# An antibody Fv against a tegument protein

The target is a tegument protein, or possibly one domain of it. The binding site spans a strand surface bearing acidic and hydrophobic side chains, part of a helix, and loops rich in aromatics.

Target sequence: MTEIEKLDAMLTELHVNHDLHRRFPEMDKDFSDKDWGWQVTVNDKNFGGNWDAICGYGSYGFKQGLLEVMGNIRDDNGVEGWLTAEQVVEIARKAGQQT

Starting Fv: VH: EVQLQQSGTVLARPGTSVKMSCKASGYTFTSFDMHWVKQRPGQGLEWIGSIIPSTGMTNYKQKFKGKAKLTAVTSASTAYMEVNSLTNEDSAVYYCTRTKFFWSLAYWGQGTLVTVSA VL: DIQMTQTTSSLSASLGDRVTIGCRASQDVDNLVNWYQQKPDGAVRLLIYYASKLHSGVPSRFSGSGSGTHFSLTISNLEQEDIGTYFCHQSIARRTTFGSGTKLEIK

Predicted structure:
Amino acid sequence: MTEIEKLDAMLTELHVNHDLHRRFPEMDKDFSDKDWGWQVTVNDKNFGGNWDAICGYGSYGFKQGLLEVMGNIRDDNGVEGWLTAEQVVEIARKAGQQT
Amino acid sequence: EVQLQQSGTVLARPGTSVKMSCKASGYTFTSFDMHWVKQRPGQGLEWIGSIIPSTGMTNYKQKFKGKAKLTAVTSASTAYMEVNSLTNEDSAVYYCTRTKFFWSLAYWGQGTLVTVSA
Amino acid sequence: DIQMTQTTSSLSASLGDRVTIGCRASQDVDNLVNWYQQKPDGAVRLLIYYASKLHSGVPSRFSGSGSGTHFSLTISNLEQEDIGTYFCHQSIARRTTFGSGTKLEIK
Repeated sequence: MTEIEKLDAMLTELHVNHDLHRRFPEMDKDFSDKDWGWQVTVNDKNFGGNWDAICGYGSYGFKQGLLEVMGNIRDDNGVEGWLTAEQVVEIARKAGQQT
Repeated sequence: EVQLQQSGTVLARPGTSVKMSCKASGYTFTSFDMHWVKQRPGQGLEWIGSIIPSTGMTNYKQKFKGKAKLTAVTSASTAYMEVNSLTNEDSAVYYCTRTKFFWSLAYWGQGTLVTVSA
Repeated sequence: DIQMTQTTSSLSASLGDRVTIGCRASQDVDNLVNWYQQKPDGAVRLLIYYASKLHSGVPSRFSGSGSGTHFSLTISNLEQEDIGTYFCHQSIARRTTFGSGTKLEIK
């Protein structure tokens, strides 16, 4: 399983409101020479609020199959990369506990 | 057709805040990200950040985090930027701009001039 | 953040000339480079997206090339209305960045 698929599975198990989809479907059709990859979007007040994780061409950690996150789970940076699915869930869980 | 109408010129004193607006028309406001760009006199374009109007999720250039605040009111199809703790370095034209394909910034507002002086 | 470098800050050319403006990315940005024109009155418009694709309504004398880290914008048959400042822009990273700009003057 890829890290983004692991994240999707972990969020499903935790009953977190989220969605997994292609990051850029239009690019997949017209510019298929790169893997533009997947996005998980999360909107769950009990699990870090409003944030996403991506893994595709140009994202931080893509070459290593690792995730980049953005949004309310990152107080001090807004964007962080090179994360495993477990690391992302732990960041989001800690953010939800601080509400 | 897509139009971005920005609020008018602001004359402000140091240490105060300014909130400027960008009213969108000609498209579904919640379907596209809105970006903000700063240009100081005689300088180049500098990306400030972006907002996803449907969720309120923001992304800032690091130097603007805590300095600029992006918001959106979807019922009014309007994006806002507030710049706080104004100094002379904040005197600039500020543009709102909307993406199209490949995150190209295809539609631009006319700019809002902010002048900060004592 | 990815830096976009335009080493030429200004250039002068004559009507009818072919001019080329360069741009270098600090890391591989594939073809996700865009070019913008800013007119002297401040109005900004998109010229080229995806390194080489012409935006709707832009004259065909504008063209873009390059991939990876080296990009160029070419204006053939220079016209008076082409006066302005030209910016490259990477859009592969979510913290998107502009080059410093190249001012074009007609002598």

All structures and binding outcomes here are computed predictions, not measurements. Binder residues carry H: or L: for the heavy or light chain, and target residues have no prefix. Numbering runs sequentially along each chain, without an antibody numbering scheme.

## CDR-H2, CDR-H3 and the light-chain loops

At the start, CDR-H2 lies over N50 to D52 and M70, while CDR-H3 meets F24, E26, M27 and F31. CDR-L1 faces K34, W36 and Y57, and CDR-L3 reaches from G58 to D52 and E68.

Candidate 1 combines H:G56V, H:N59F, H:F102E and L:L32Y, and its predicted affinity declines. The edits enlarge the side chains beside M70 and W36 and put a charge where H:F102 rests against M27 and F31. No reliable complex emerges, so the cause is unresolved.

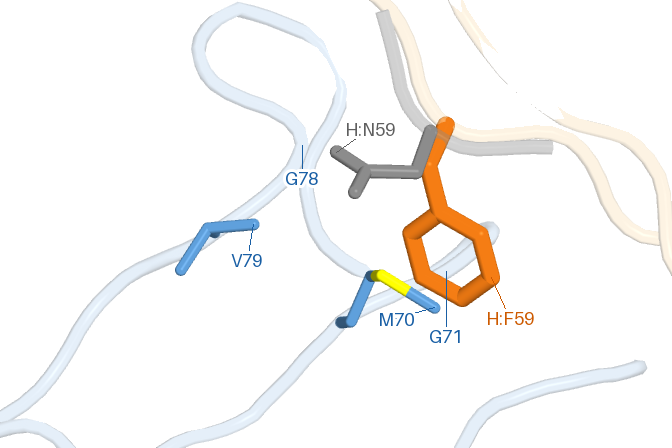
H:N59F laid onto the earlier pose near M70 and V79, with the old side chain gray, the new one orange and target residues blue. The close-ups each come from a single predicted structure, whose polar contacts are dashed; the text goes by what most predictions agree on, which may be fewer bonds.

In candidate 2, with H:F32Y, H:F101Y, H:F102Y and L:R94H, the modelled hold on the target is weaker. In CDR-L3, L:R94 forms salt bridges with D52 and E68 and lies against I54 and M70. Histidine is shorter and mostly neutral, so it probably cannot do the same, but the pose is uncertain and the added hydroxyls may also matter.

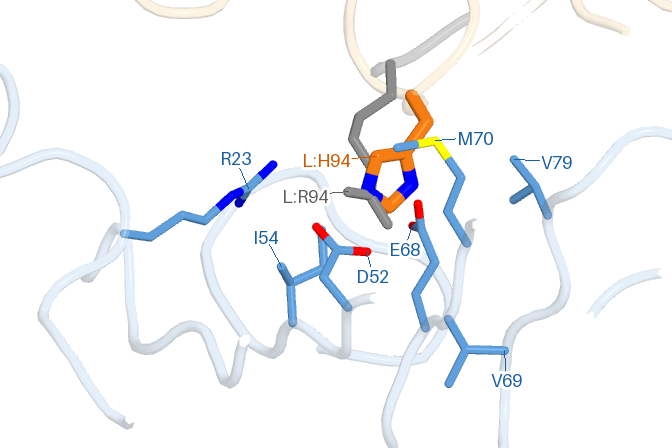
L:R94H with D52, I54, E68 and M70.

Candidate 3 carries H:T55N, H:G56F, L:D30E and L:R94Q, which make a far poorer predicted binder than the start. Glutamine removes the charge facing D52 and E68. The edits also alter H:T55, whose backbone bonds to N50, and lengthen the acid paired with K34. The new contacts cannot be assigned reliably.

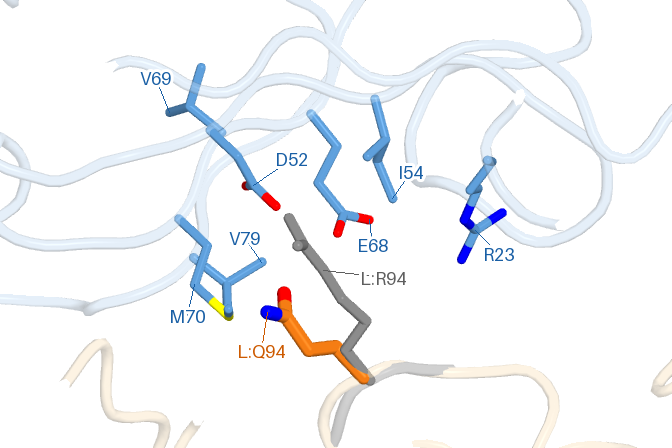
L:R94Q laid onto the earlier pose, beside D52 and E68.

For candidate 4, L:Y50E with L:R94S, computed affinity declines sharply. The CDR-L2 ring that touches F31 is gone, and serine has neither arginine's reach nor its charge. Either loss could explain why the Fv finds no convincing placement.

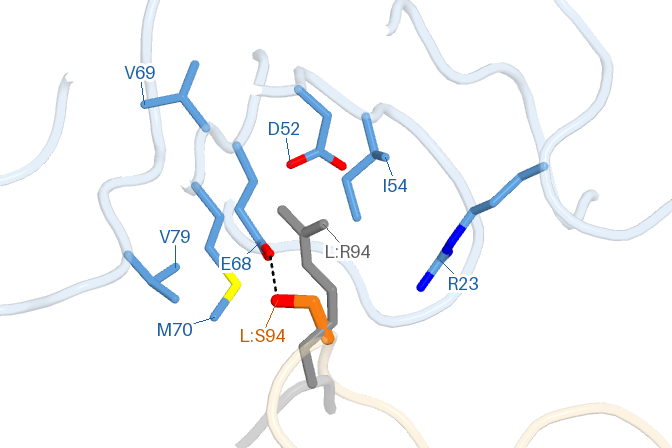
L:R94S with D52, I54, E68 and M70.

In candidate 5, L:R94K alone, the predicted hold is weaker. The pose becomes uncertain even though the charge is kept. This suggests that the site needs arginine's broad guanidinium group, which can share hydrogen bonds between two carboxylates. The starting Fv remains the best design so far.

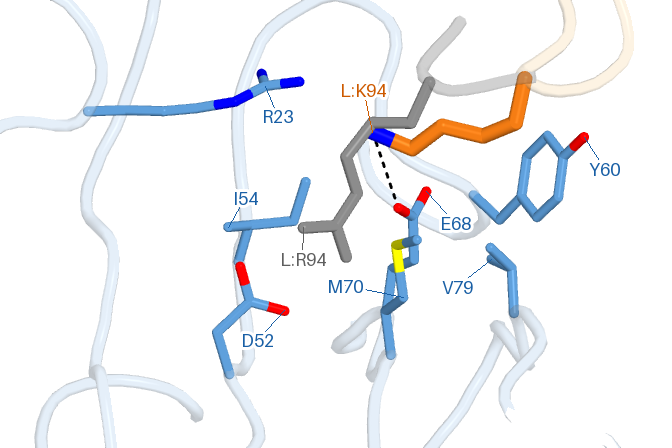
L:R94K with D52, Y60, E68 and M70.

## The loops around W36 and G58

Candidate 6 pairs H:F102P with L:A93G and is a better predicted binder than the start. Where the phenylalanine touched M27 and F31, the proline sits against F31 and W36. L:A93 had no lasting contact, whereas L:G93 makes a main-chain hydrogen bond to the backbone of G58, perhaps because glycine lets the loop turn more freely.

L:R95 also reaches Y60, while H:F101 leaves E26 and L:D30 loses its salt bridge to K34. Neither edit is isolated, and both carry forward.

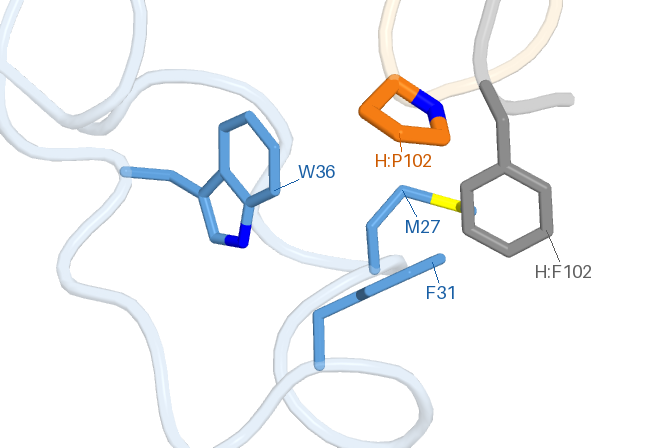
H:F102P with M27, F31 and W36.

For candidate 7, L:V33L, predicted affinity holds steady. Neither side chain at this CDR-L1 position engages the target. Elsewhere, L:Y49 meets F31 and L:Y50 hydrogen bonds to Y57 without evident benefit. The edit is not kept.

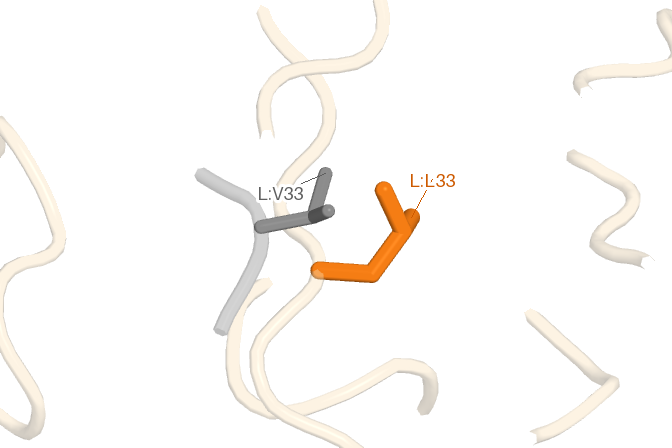
L:V33L, with no target residue close enough to draw.

In candidate 8, with H:G56A, H:F101Y, L:Y50H and L:R94K, the modelled hold is much weaker. No dependable pose remains. Lysine was already unfavorable alone. Adding a hydroxyl to H:F101, here among F24, M27, F31 and W36, or shrinking the ring beside F31 and Y57 may cost more.

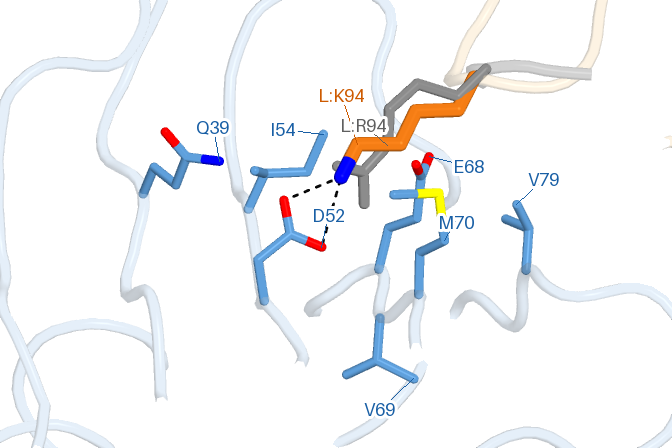
L:R94K with Q39, D52, E68 and M70.

## The strand surface around M70

Relative to the best design so far, candidate 9, H:M57I, is a better predicted binder. This CDR-H2 position keeps N50, W51 and M70 and trades G71 for D52, while H:I52 gains contact with M70. The branched, less flexible side chain may fit the strands more snugly. The edit carries forward.

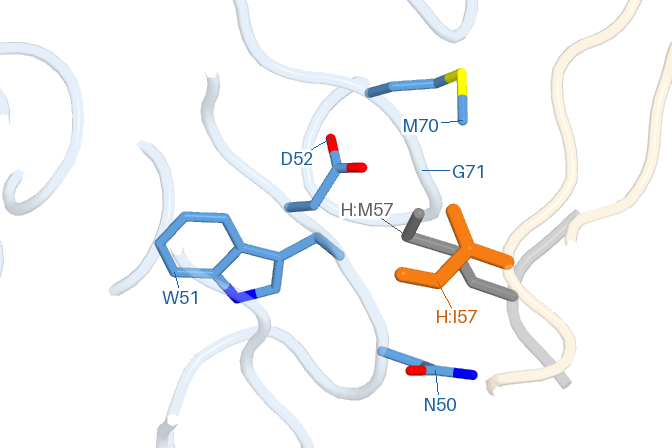
H:M57I with N50, W51, D52, M70 and G71.

For candidate 10, with H:I52L, H:I57L, L:L32D and L:Y50R, computed affinity declines. H:L57 keeps the same partners, but H:L52 leaves M70 and only grazes Q39. L:D32 adds a hydrogen bond to Y57, and L:R50 pairs with D33 while approaching the positive K34. Lost packing and repulsion may outweigh the new polar contacts.

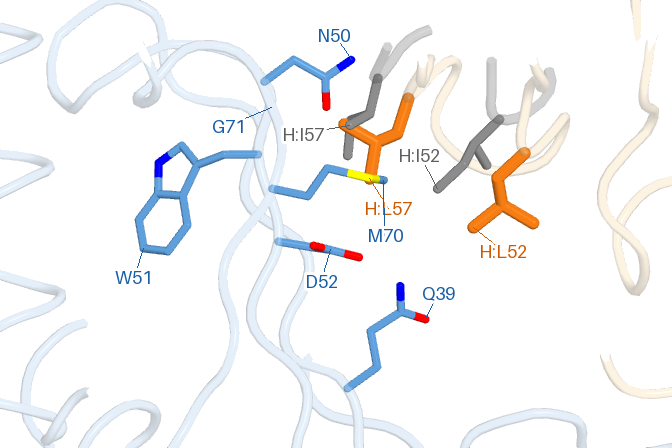
H:I57L and H:I52L with Q39, N50, W51, D52 and M70.

In candidate 11, with H:I57K, L:Y50W, L:R94Y and L:R95H, the predicted hold is far weaker. CDR-L3 gives up both the arginine bridging D52 and E68 and the one lying on Y60 and V79, and a charge replaces isoleucine beside M70. With no trustworthy pose, their separate effects are unknown.

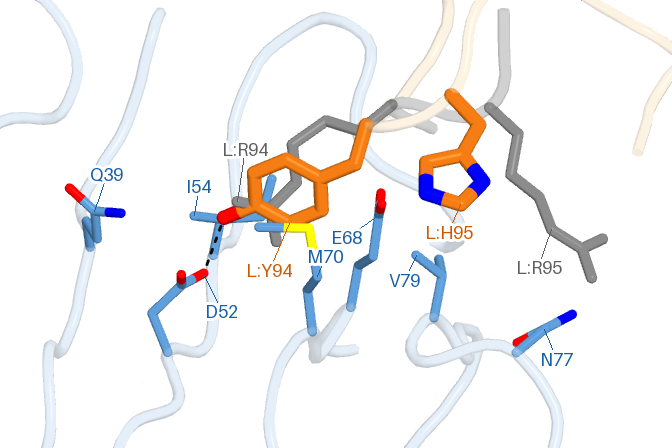
L:R94Y and L:R95H with D52, E68, N77 and V79.

## K34, Y60 and the surrounding rim

Candidate 12 brings H:K100E, H:W103E, L:N31D and L:I92F, making a better predicted binder than the best design so far. L:N31 only brushed Y57, but L:D31 hydrogen bonds to it and forms a salt bridge with K34. L:F92 keeps G58 and extends to Y60.

Neither new glutamate has a steady partner, and the tryptophan's contact with W36 disappears. CDR-L2 also leaves F31, and L:R94 now lies near the like-charged R23. The light-chain gains plausibly outweigh these changes, though no edit is isolated. All four carry forward.

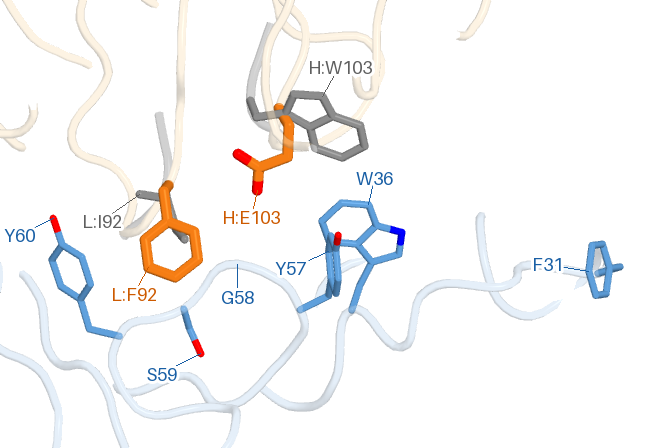
H:W103E and L:I92F with F31, W36, G58 and Y60.

For candidate 13, L:V33L on this new background, predicted affinity again holds steady. The position still does not engage the target, and H:F101 loses M27 at no clear cost. Valine stays.

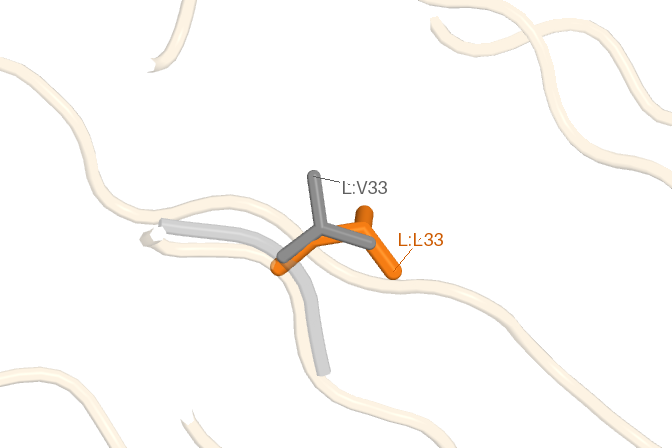
L:V33L, with no target residue within drawing range.

In candidate 14, H:F32Q, the modelled hold is essentially unchanged. The CDR-H1 ring only skims E26, so there is probably little to lose. L:R95 gains a hydrogen bond to the N77 backbone, but the edit is not kept.

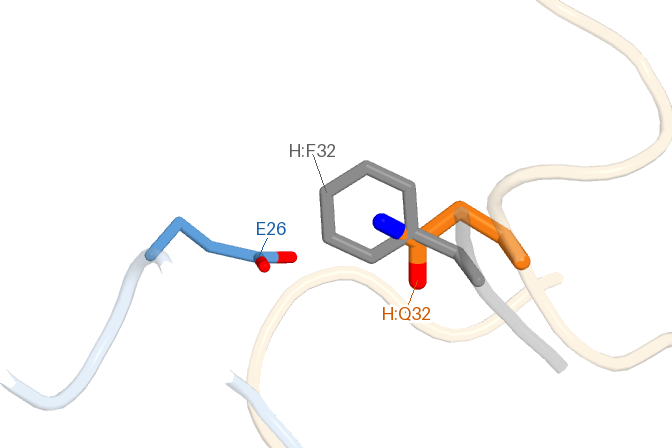
H:F32Q with E26.

Relative to the best design so far, candidate 15, L:F92L with L:G93E, is a poorer predicted binder. Leucine keeps G58 but misses Y60. Glutamate touches Y60, yet the backbone bond to G58 is lost, and H:I52 and H:I57 both come off M70. Either edit could be responsible.

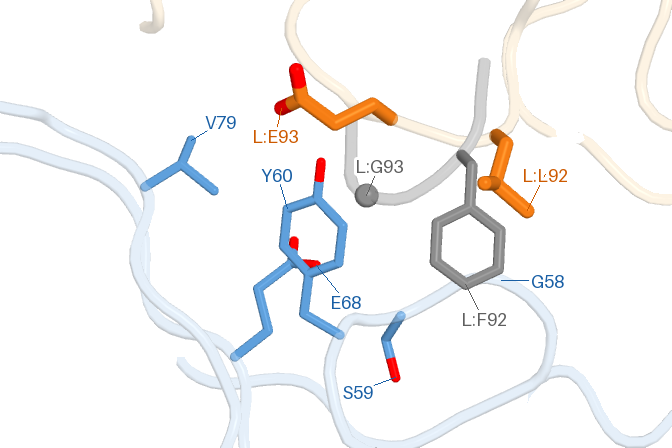
L:G93E and L:F92L with G58, S59 and Y60.

For candidate 16, with H:I57F, H:E103N, L:D31R and L:L32V, computed affinity declines steeply. The Fv shifts: H:F57 and H:I52 miss M70, H:P102 leaves W36, and L:V32 no longer reaches Y57. L:R31 loses the aspartate's bonds to K34 and Y57. Extra bulk on the strands and a positive charge near K34 are both plausible causes.

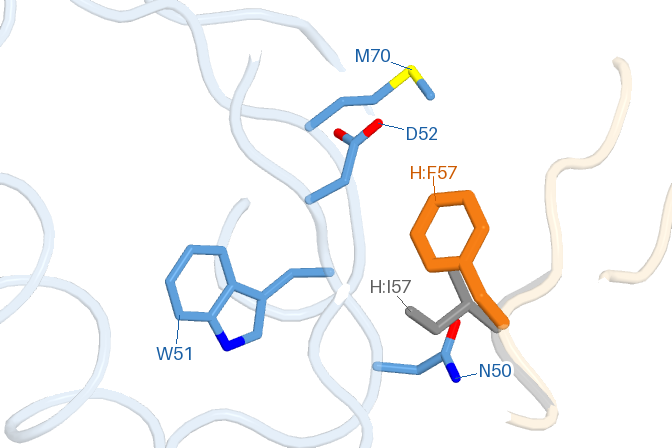
H:I57F with N50, W51, D52 and M70, with the old binder laid onto the new pose.

In candidate 17, H:P102M with L:D31I, the predicted hold is weaker. Methionine keeps proline's current partners, F24 and W36, whereas isoleucine only grazes K34 and Y57. L:D30 also loses a salt bridge to K63. The contacts point toward the lost CDR-L1 polar bonds, though the edits are not separated.

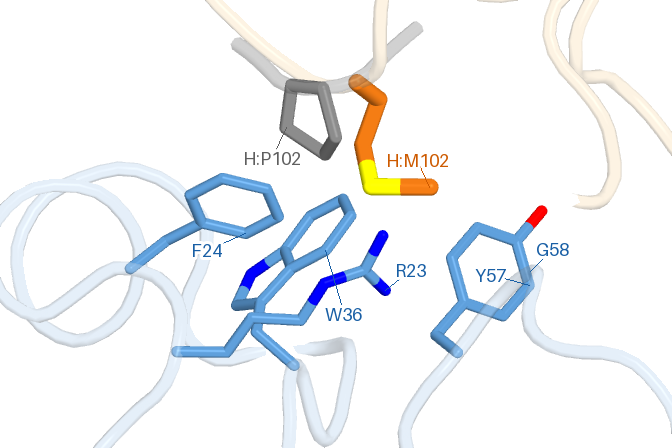
H:P102M with F24, W36 and Y57.

## The whole interface

Candidate 12 is the overall best, carrying H:M57I, H:K100E, H:F102P, H:W103E, L:N31D, L:I92F and L:A93G. It is predicted to bind far better than the start, with moderate confidence in the modelled interface.

Final Fv: VH: EVQLQQSGTVLARPGTSVKMSCKASGYTFTSFDMHWVKQRPGQGLEWIGSIIPSTGITNYKQKFKGKAKLTAVTSASTAYMEVNSLTNEDSAVYYCTRTEFPESLAYWGQGTLVTVSA VL: DIQMTQTTSSLSASLGDRVTIGCRASQDVDDLVNWYQQKPDGAVRLLIYYASKLHSGVPSRFSGSGSGTHFSLTISNLEQEDIGTYFCHQSFGRRTTFGSGTKLEIK

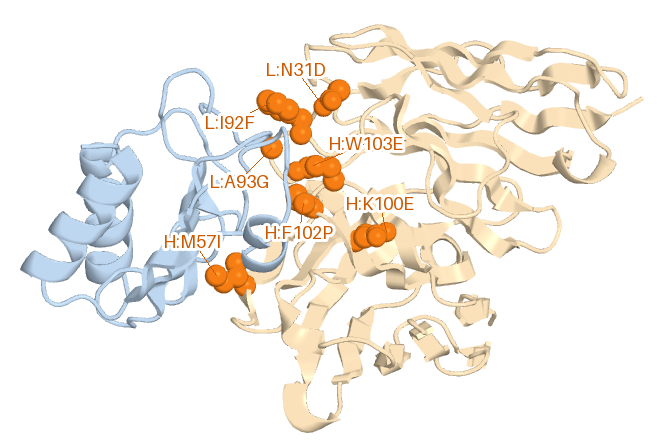
The final complex, with the target pale blue, the binder pale orange and side chains that differ from the start as orange spheres.

The predictions favor L:R94 between D52 and E68, and H:I57 against N50, W51, D52 and M70. Single edits support both: arginine over lysine, and isoleucine over methionine. Combined edits give less direct support to an acid at L:31 for K34 and Y57, an aromatic at L:92 for Y60, glycine at L:93 for the G58 backbone, and a compact proline at H:102 beside W36.

The predictions argue against replacing L:R94 and, more tentatively, against placing positive charge near K34 or pulling CDR-H2 off M70. Edits made alone at L:33 and H:32, which scarcely meet the target, leave expected binding about the same.